Fitting a helical minibinder to an anti-sigma factor antagonist

An oily patch bordered by charges poses an awkward chemical problem: a binder has to cover the hydrophobic side chains without stranding their polar neighbors away from water. This site, on an anti-sigma factor antagonist from a Gammaproteobacteria bacterium, mixes leucine, valine and methionine with several arginines. The structures here are modeled, so every effect on binding is a prediction rather than a measurement.

The target: MNVSTEVNNTITVARLDGRLDAAAVRNYRDELKKTTEGLDKWMILNMENVDFIDSSGLGLIVSLVRNARENNADVAISNLSAQAQTLFELTRMTRIFSIYADENSALESLS

The starting 68-residue binder: SDDAIIRLLINIIRVLHTLIDFLEDEAEDDDDDESIDYIRLFKPLKRGYKSLLRVVIRRRRRRRRRRR

Co-folded model of the target and the binder:
Amino acid sequence: MNVSTEVNNTITVARLDGRLDAAAVRNYRDELKKTTEGLDKWMILNMENVDFIDSSGLGLIVSLVRNARENNADVAISNLSAQAQTLFELTRMTRIFSIYADENSALESLS
Amino acid sequence: SDDAIIRLLINIIRVLHTLIDFLEDEAEDDDDDESIDYIRLFKPLKRGYKSLLRVVIRRRRRRRRRRR
């Protein structure tokens, strides 16, 4: 998995590419947690190129939201697959997370 | 079908189980009260899905016995 980040109008966009699994958690957890500590207010996790996600990857997302909120910031998620969206709804993660159909919708709403 | 519902429920329960384990590990390492609050939400939800799974499995067993 690869991660790229950029800042767009004070919003940090992290674009994930590949599998969001236990290996990705081990490799990127510390980097992504650091990114949440440096936010102005919002980070968007763009999931468009995430072709696989398991429960370890979901746990990482929850931990990033928690760390951002402890630092008076927050994390939104964009571009979930239909399968991932359904799983989020059934596990009630949609009550906890700000979720957008795509990155541009998230940028518009959060600006 | 009962088989499709059972597969879905097993997947949901596995997701919740791993998520709870991950949050428990994070709470122990970081002493994070927010992880504890999420665990309190997700454990009853997991228990509810487990109860539903048992109901659907019993229903499948009854239906399979009738077809035999």

The binder's first helix lies along target Leu58, Val62, Leu87, Leu90 and Thr91, and reaches Arg66. Its second meets target Leu90, Thr91 and Ile96. All mutations are in the binder, each made on the best design so far.

The first variant is Tyr49Phe, in the second helix, where the tyrosine hydrogen-bonds to the backbone of target Leu90. Predicted affinity is about unchanged, so Tyr49 stays. The phenylalanine packs against Leu90, perhaps making up for the missing hydrogen bond.

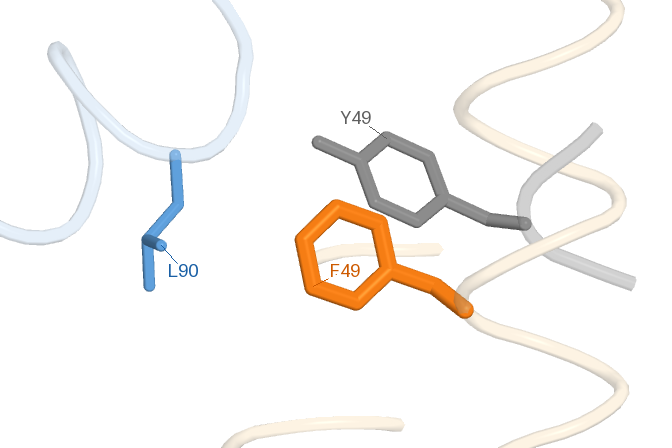
Tyr49Phe beside target Leu90, with the old side chain gray, the new one orange and target residues blue. Here and below, any dashes link polar atoms that lie close in one sampled model; the description keeps to bonds found in a majority of the models.

Ser35Glu and Leu45Tyr come together in the same helix. Ser35 has no steady target contact, while Leu45 rests on target Thr91. The modeled interface is likely worse. The binder finds no reliable placement; tyrosine may fit poorly, but either mutation could be responsible.

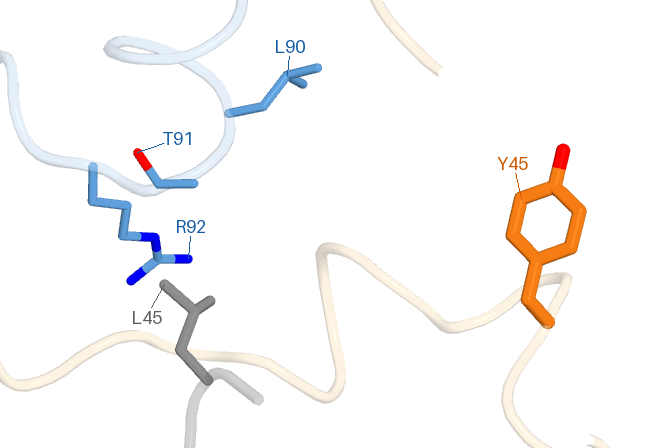
Leu45Tyr, overlaid on the earlier pose, with target Leu90, Thr91 and Arg92.

Leu45Phe alone replaces that leucine on target Thr91. Set against the best design so far, its predicted binding is weaker. The placement is again uncertain. Since phenylalanine is also hydrophobic, size or shape is the likely problem.

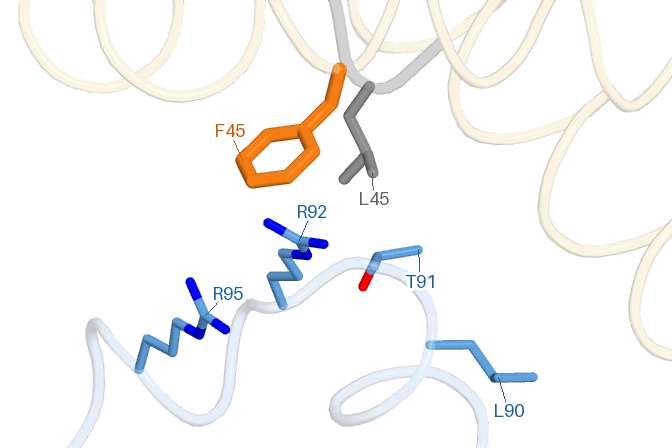
Leu45Phe, overlaid on the earlier pose, with target Leu90, Thr91, Arg92 and Arg95.

Val15Ile adds one carbon to a first-helix residue touching target Leu58, Leu87 and Thr91. Predicted affinity rises sharply, making this the best design so far. Isoleucine keeps those contacts and adds target Asp54, Ser55 and Met93, apparently filling space that valine leaves empty. Binder Asn11 now hydrogen-bonds to the backbone of target Ile53 and packs on Asp54, while binder Ile12 reaches target Thr91.

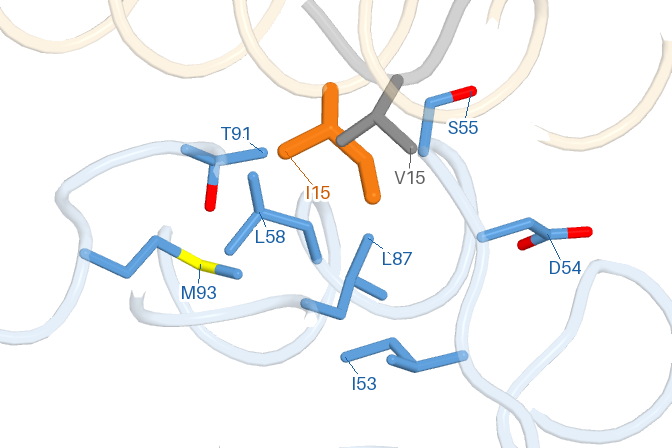
Val15Ile among target Ile53, Asp54, Ser55, Leu58, Leu87, Thr91 and Met93.

One turn along, Leu19His changes a leucine that now sits against target Leu58, Met93 and Phe97. The computed interface is likely much worse. No dependable pose emerges, plausibly because a polar, rigid ring suits this oily hollow poorly.

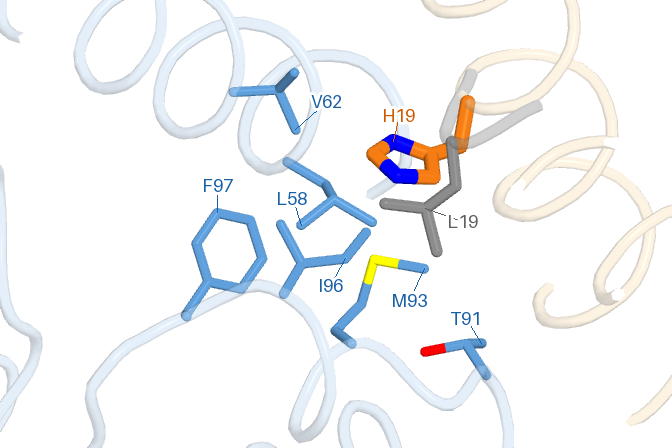
Leu19His with target Leu58, Val62, Thr91, Met93, Ile96 and Phe97.

Arg14Val replaces an arginine that only grazes target Ser55. Its predicted binding proves far weaker. Valine grazes Ser55 too, so local contacts don't explain the drop. Nearby, though, binder Asn11 loses its hydrogen bond, Ile12 leaves target Thr91 and Ile15 leaves target Asp54.

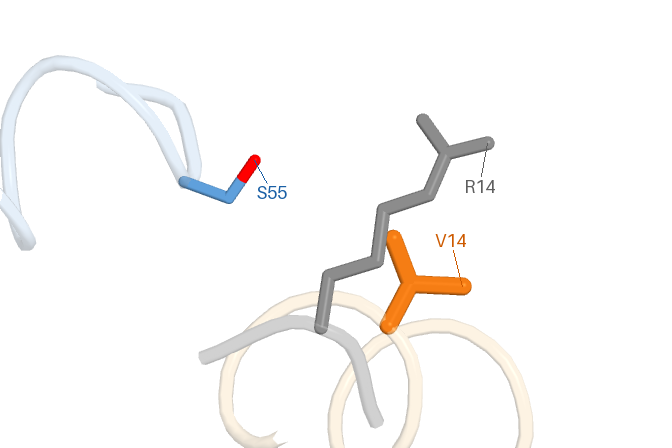
Arg14Val next to target Ser55.

Asp29Gln is paired with Leu45Tyr. Asp29 brushes target Arg66, and Leu45 now lightly touches target Leu90, Thr91 and Arg92. Predicted affinity falls steeply. Gln29 has no steady contact and Tyr45 packs on Arg92; binder Leu23 gains target Ile96, while Ile15 loses target Met93. The tyrosine is not isolated, but every ring tried at 45 has accompanied a decline.

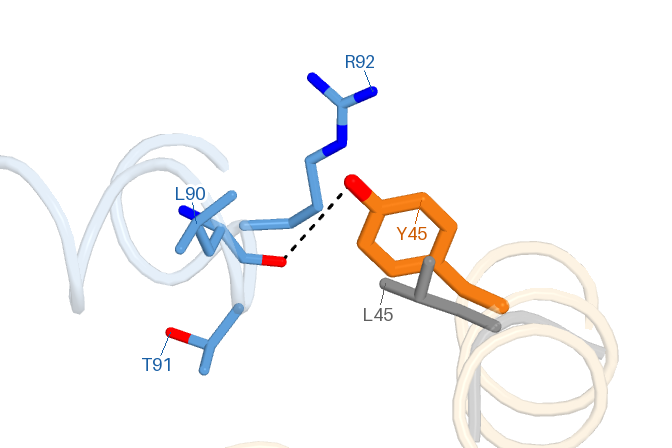
Leu45Tyr with target Leu90, Thr91 and Arg92.

Thr18His and Phe42Val alter both helices. Thr18 lies on target Leu58, and Phe42 on target Arg92 and Ile96. The modeled interface is likely poorer. The binder shifts, with His18 on target Ser55 and Val42 only skimming Thr91 and Arg92. Binder Asn11 loses its contacts, and binder Asp30 approaches the like-charged target Glu70. Both mutations give up hydrophobic packing, so either could be the cause.

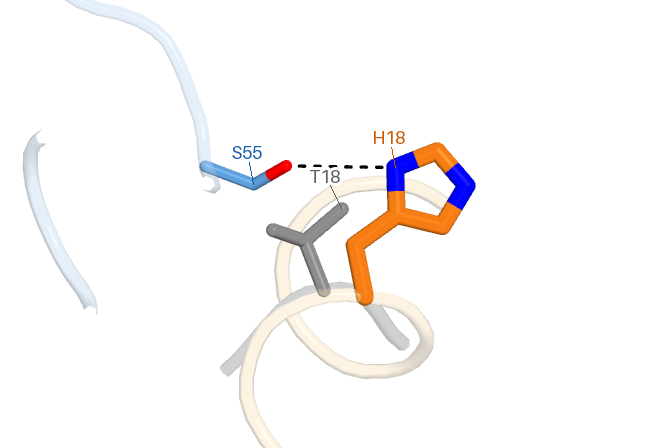
Thr18His near target Ser55, with the earlier binder overlaid on the new pose.

Phe22Trp and Asp25Gln lie farther along the first helix. Phe22 packs against target Val62 and Arg66, and Asp25 just reaches Arg66. Predicted binding is stronger, and both mutations carry forward. Trp22 contacts Val62 and target Ile96, while Gln25 remains marginal. The larger ring may bridge the hydrophobic surface better, although the pair's effects cannot be separated.

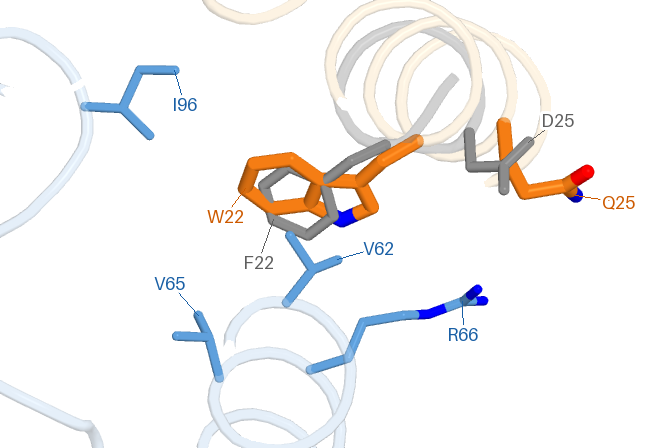
Phe22Trp and Asp25Gln with target Val62, Val65, Arg66 and Ile96.

Next come Leu19Phe and Glu26Gln. Leu19 touches target Leu58, Met93 and Ile96, and Glu26 forms a salt bridge with target Arg66. Predicted affinity drops heavily. Phe19 trades Leu58 for Val62, and Gln26 hydrogen-bonds to Arg66 without the charge pairing. Binder residues 18 and 22 gain contacts, but Asn11 loses its hold. Crowding at 19, the missing charge or both could be responsible.

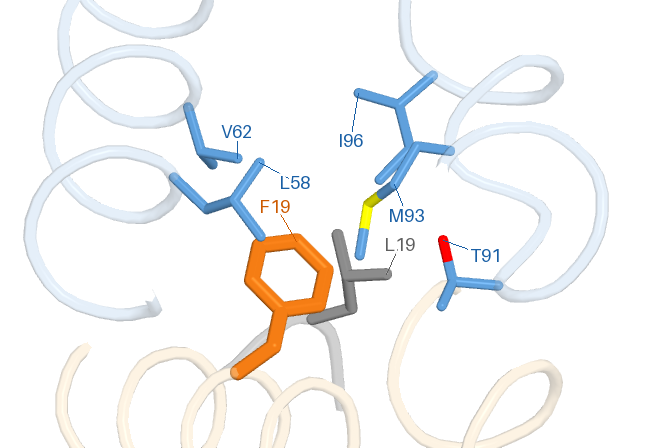
Leu19Phe among target Leu58, Val62, Thr91, Met93 and Ile96.

Leu45Glu puts an acid in place of the leucine packed against target Thr91 and Arg92. The computed interface is likely far worse. Despite the nearby arginine, the binder has no convincing placement. Together with the aromatic variants, this suggests that the position needs a nonpolar side chain of modest size.

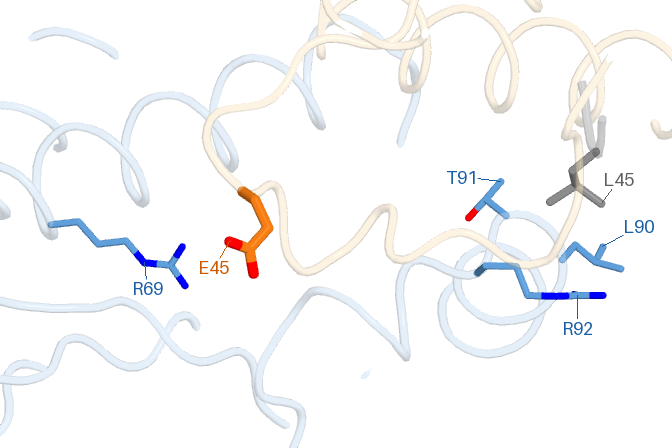
Leu45Glu, overlaid on the earlier pose, with target Arg69, Leu90, Thr91 and Arg92.

Ile15Phe is combined with Gln25Glu. Ile15 fills the space around target Leu58, Leu87, Thr91 and Met93, while Gln25 brushes target Arg66. Predicted binding is much weaker. Phe15 keeps all of isoleucine's contacts and adds target Ile53, and Glu25 forms a salt bridge with Arg66. Yet binder Asn11 leaves target Asp54 and Ile12 leaves target Thr91, so the ring may be wedging its neighbors away.

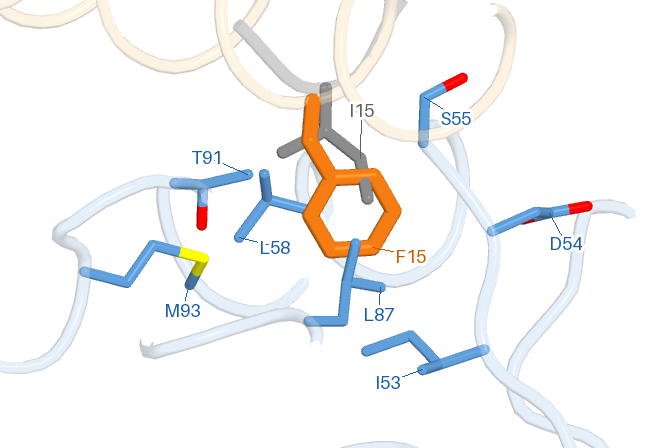
Ile15Phe among target Ile53, Asp54, Ser55, Leu58, Leu87, Thr91 and Met93.

Thr18Val arrives with Asp37Glu. Thr18 rests on target Leu58, and Asp37 has no steady contact. Predicted affinity improves, and this becomes the best design so far. Val18 still packs on Leu58, Glu37 stays off the interface, and binder Trp22 gains target Val65 and Arg66. Exchanging a hydroxyl for a methyl plausibly suits the neighboring leucine, though Glu37 may contribute indirectly.

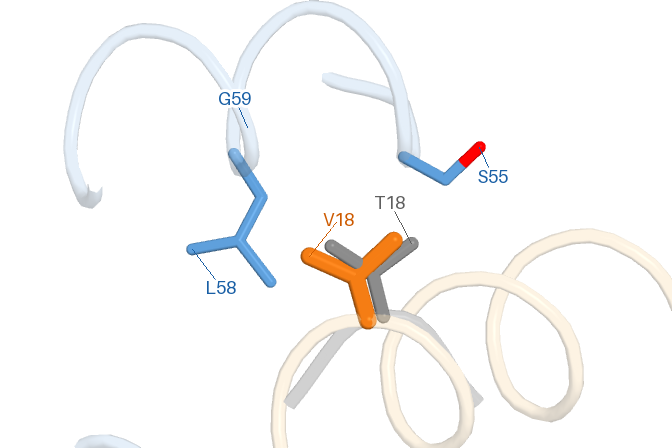
Thr18Val with target Ser55, Leu58 and Gly59.

Phe42Gln removes the ring lying against target Arg92 and Ile96. The modeled interface is likely much poorer, and the binder's position becomes uncertain. As with valine here, the smaller side chain probably cannot cover the same surface.

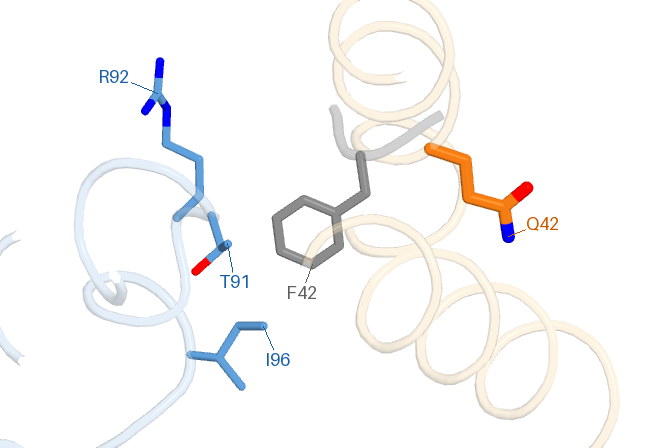
Phe42Gln, overlaid on the earlier pose, with target Thr91, Arg92 and Ile96.

Leu41Glu changes the adjacent leucine, which packs on target Arg92. Predicted binding is essentially the same, so Leu41 stays. Glutamate forms salt bridges with target Arg92 and Arg95, while binder Leu45 loses target Thr91. The lost packing and competition from water may cancel the electrostatic gain.

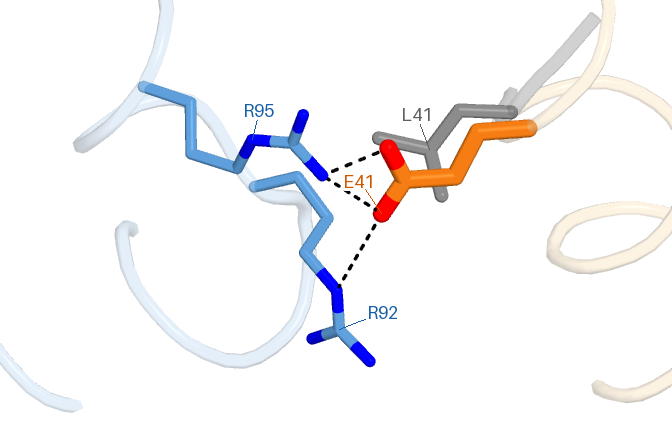
Leu41Glu with target Arg92 and Arg95.

Leu8Glu and Asn11Met sit early in the first helix. Leu8 skims target Leu87, while Asn11 bonds to the backbone of target Ile53 and packs on Asp54. Predicted affinity declines sharply, and no trustworthy pose remains. Methionine cannot replace that hydrogen bond, but a new charge near Leu87 could also be costly.

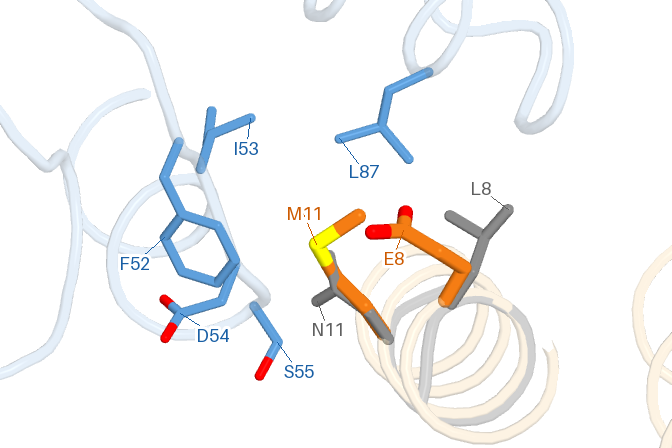
Asn11Met and Leu8Glu, overlaid on the earlier pose, with target Phe52, Ile53, Asp54, Ser55 and Leu87.

Arg14Asn is paired with Gln25Glu. Arg14 grazes target Ser55, and Gln25 now has no steady contact. The computed interface is likely about equal, and neither mutation is kept. Asn14 still grazes Ser55, and Glu25 pairs with target Arg66. Unless the two effects cancel, position 14 tolerates a polar replacement better than valine, and Phe15 is the likelier cause of the earlier Ile15Phe and Gln25Glu decline.

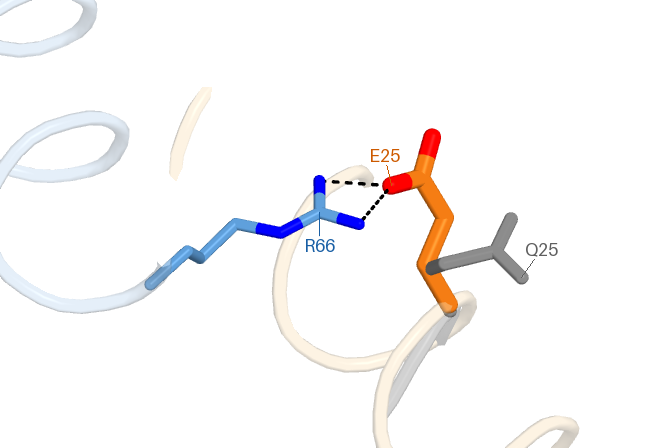
Gln25Glu beside target Arg66.

The best design overall carries Val15Ile, Thr18Val, Phe22Trp, Asp25Gln and Asp37Glu. It has a confidently modeled interface and is predicted to bind far better than the start.

Its sequence: SDDAIIRLLINIIRILHVLIDWLEQEAEDDDDDESIEYIRLFKPLKRGYKSLLRVVIRRRRRRRRRRR

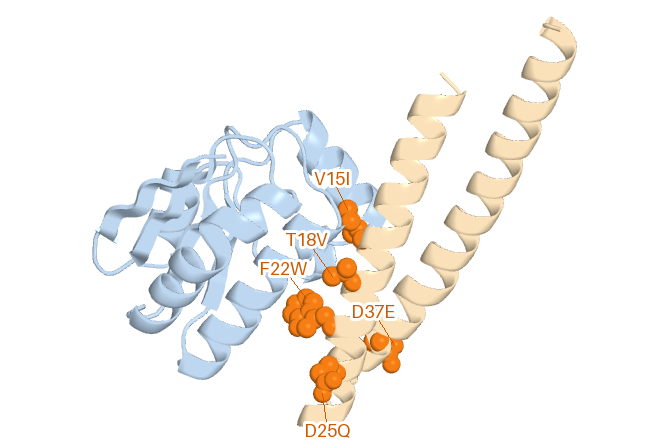
The final complex, with the target pale blue, the binder pale orange and the mutated side chains as orange spheres.

The predictions favor a closely fitted hydrophobic stripe on the binder's first helix. Ile15 sits among target Leu58, Leu87, Thr91 and Met93, flanked by binder Ile12 and Leu16, while binder Val18 and Leu19 cover target Leu58. Binder Trp22 spreads a larger ring across target Val62, Val65, Ile96 and Phe97. Polar contacts bracket the stripe, from binder Asn11 to the target Ile53 backbone and from binder Glu26 to target Arg66, though neither was tested alone. On the second helix, the models prefer phenylalanine at 42 over target Arg92 and Ile96, leucine at 45 against target Thr91, and either tyrosine or phenylalanine at 49.

They discourage rings at binder positions 15, 19 and 45, polar replacements at 19, 42 and 45, and valine at 14. Extra salt bridges from 25 or 41 bring no clear predicted gain, so the models favor getting the size and shape of the nonpolar side chains right first.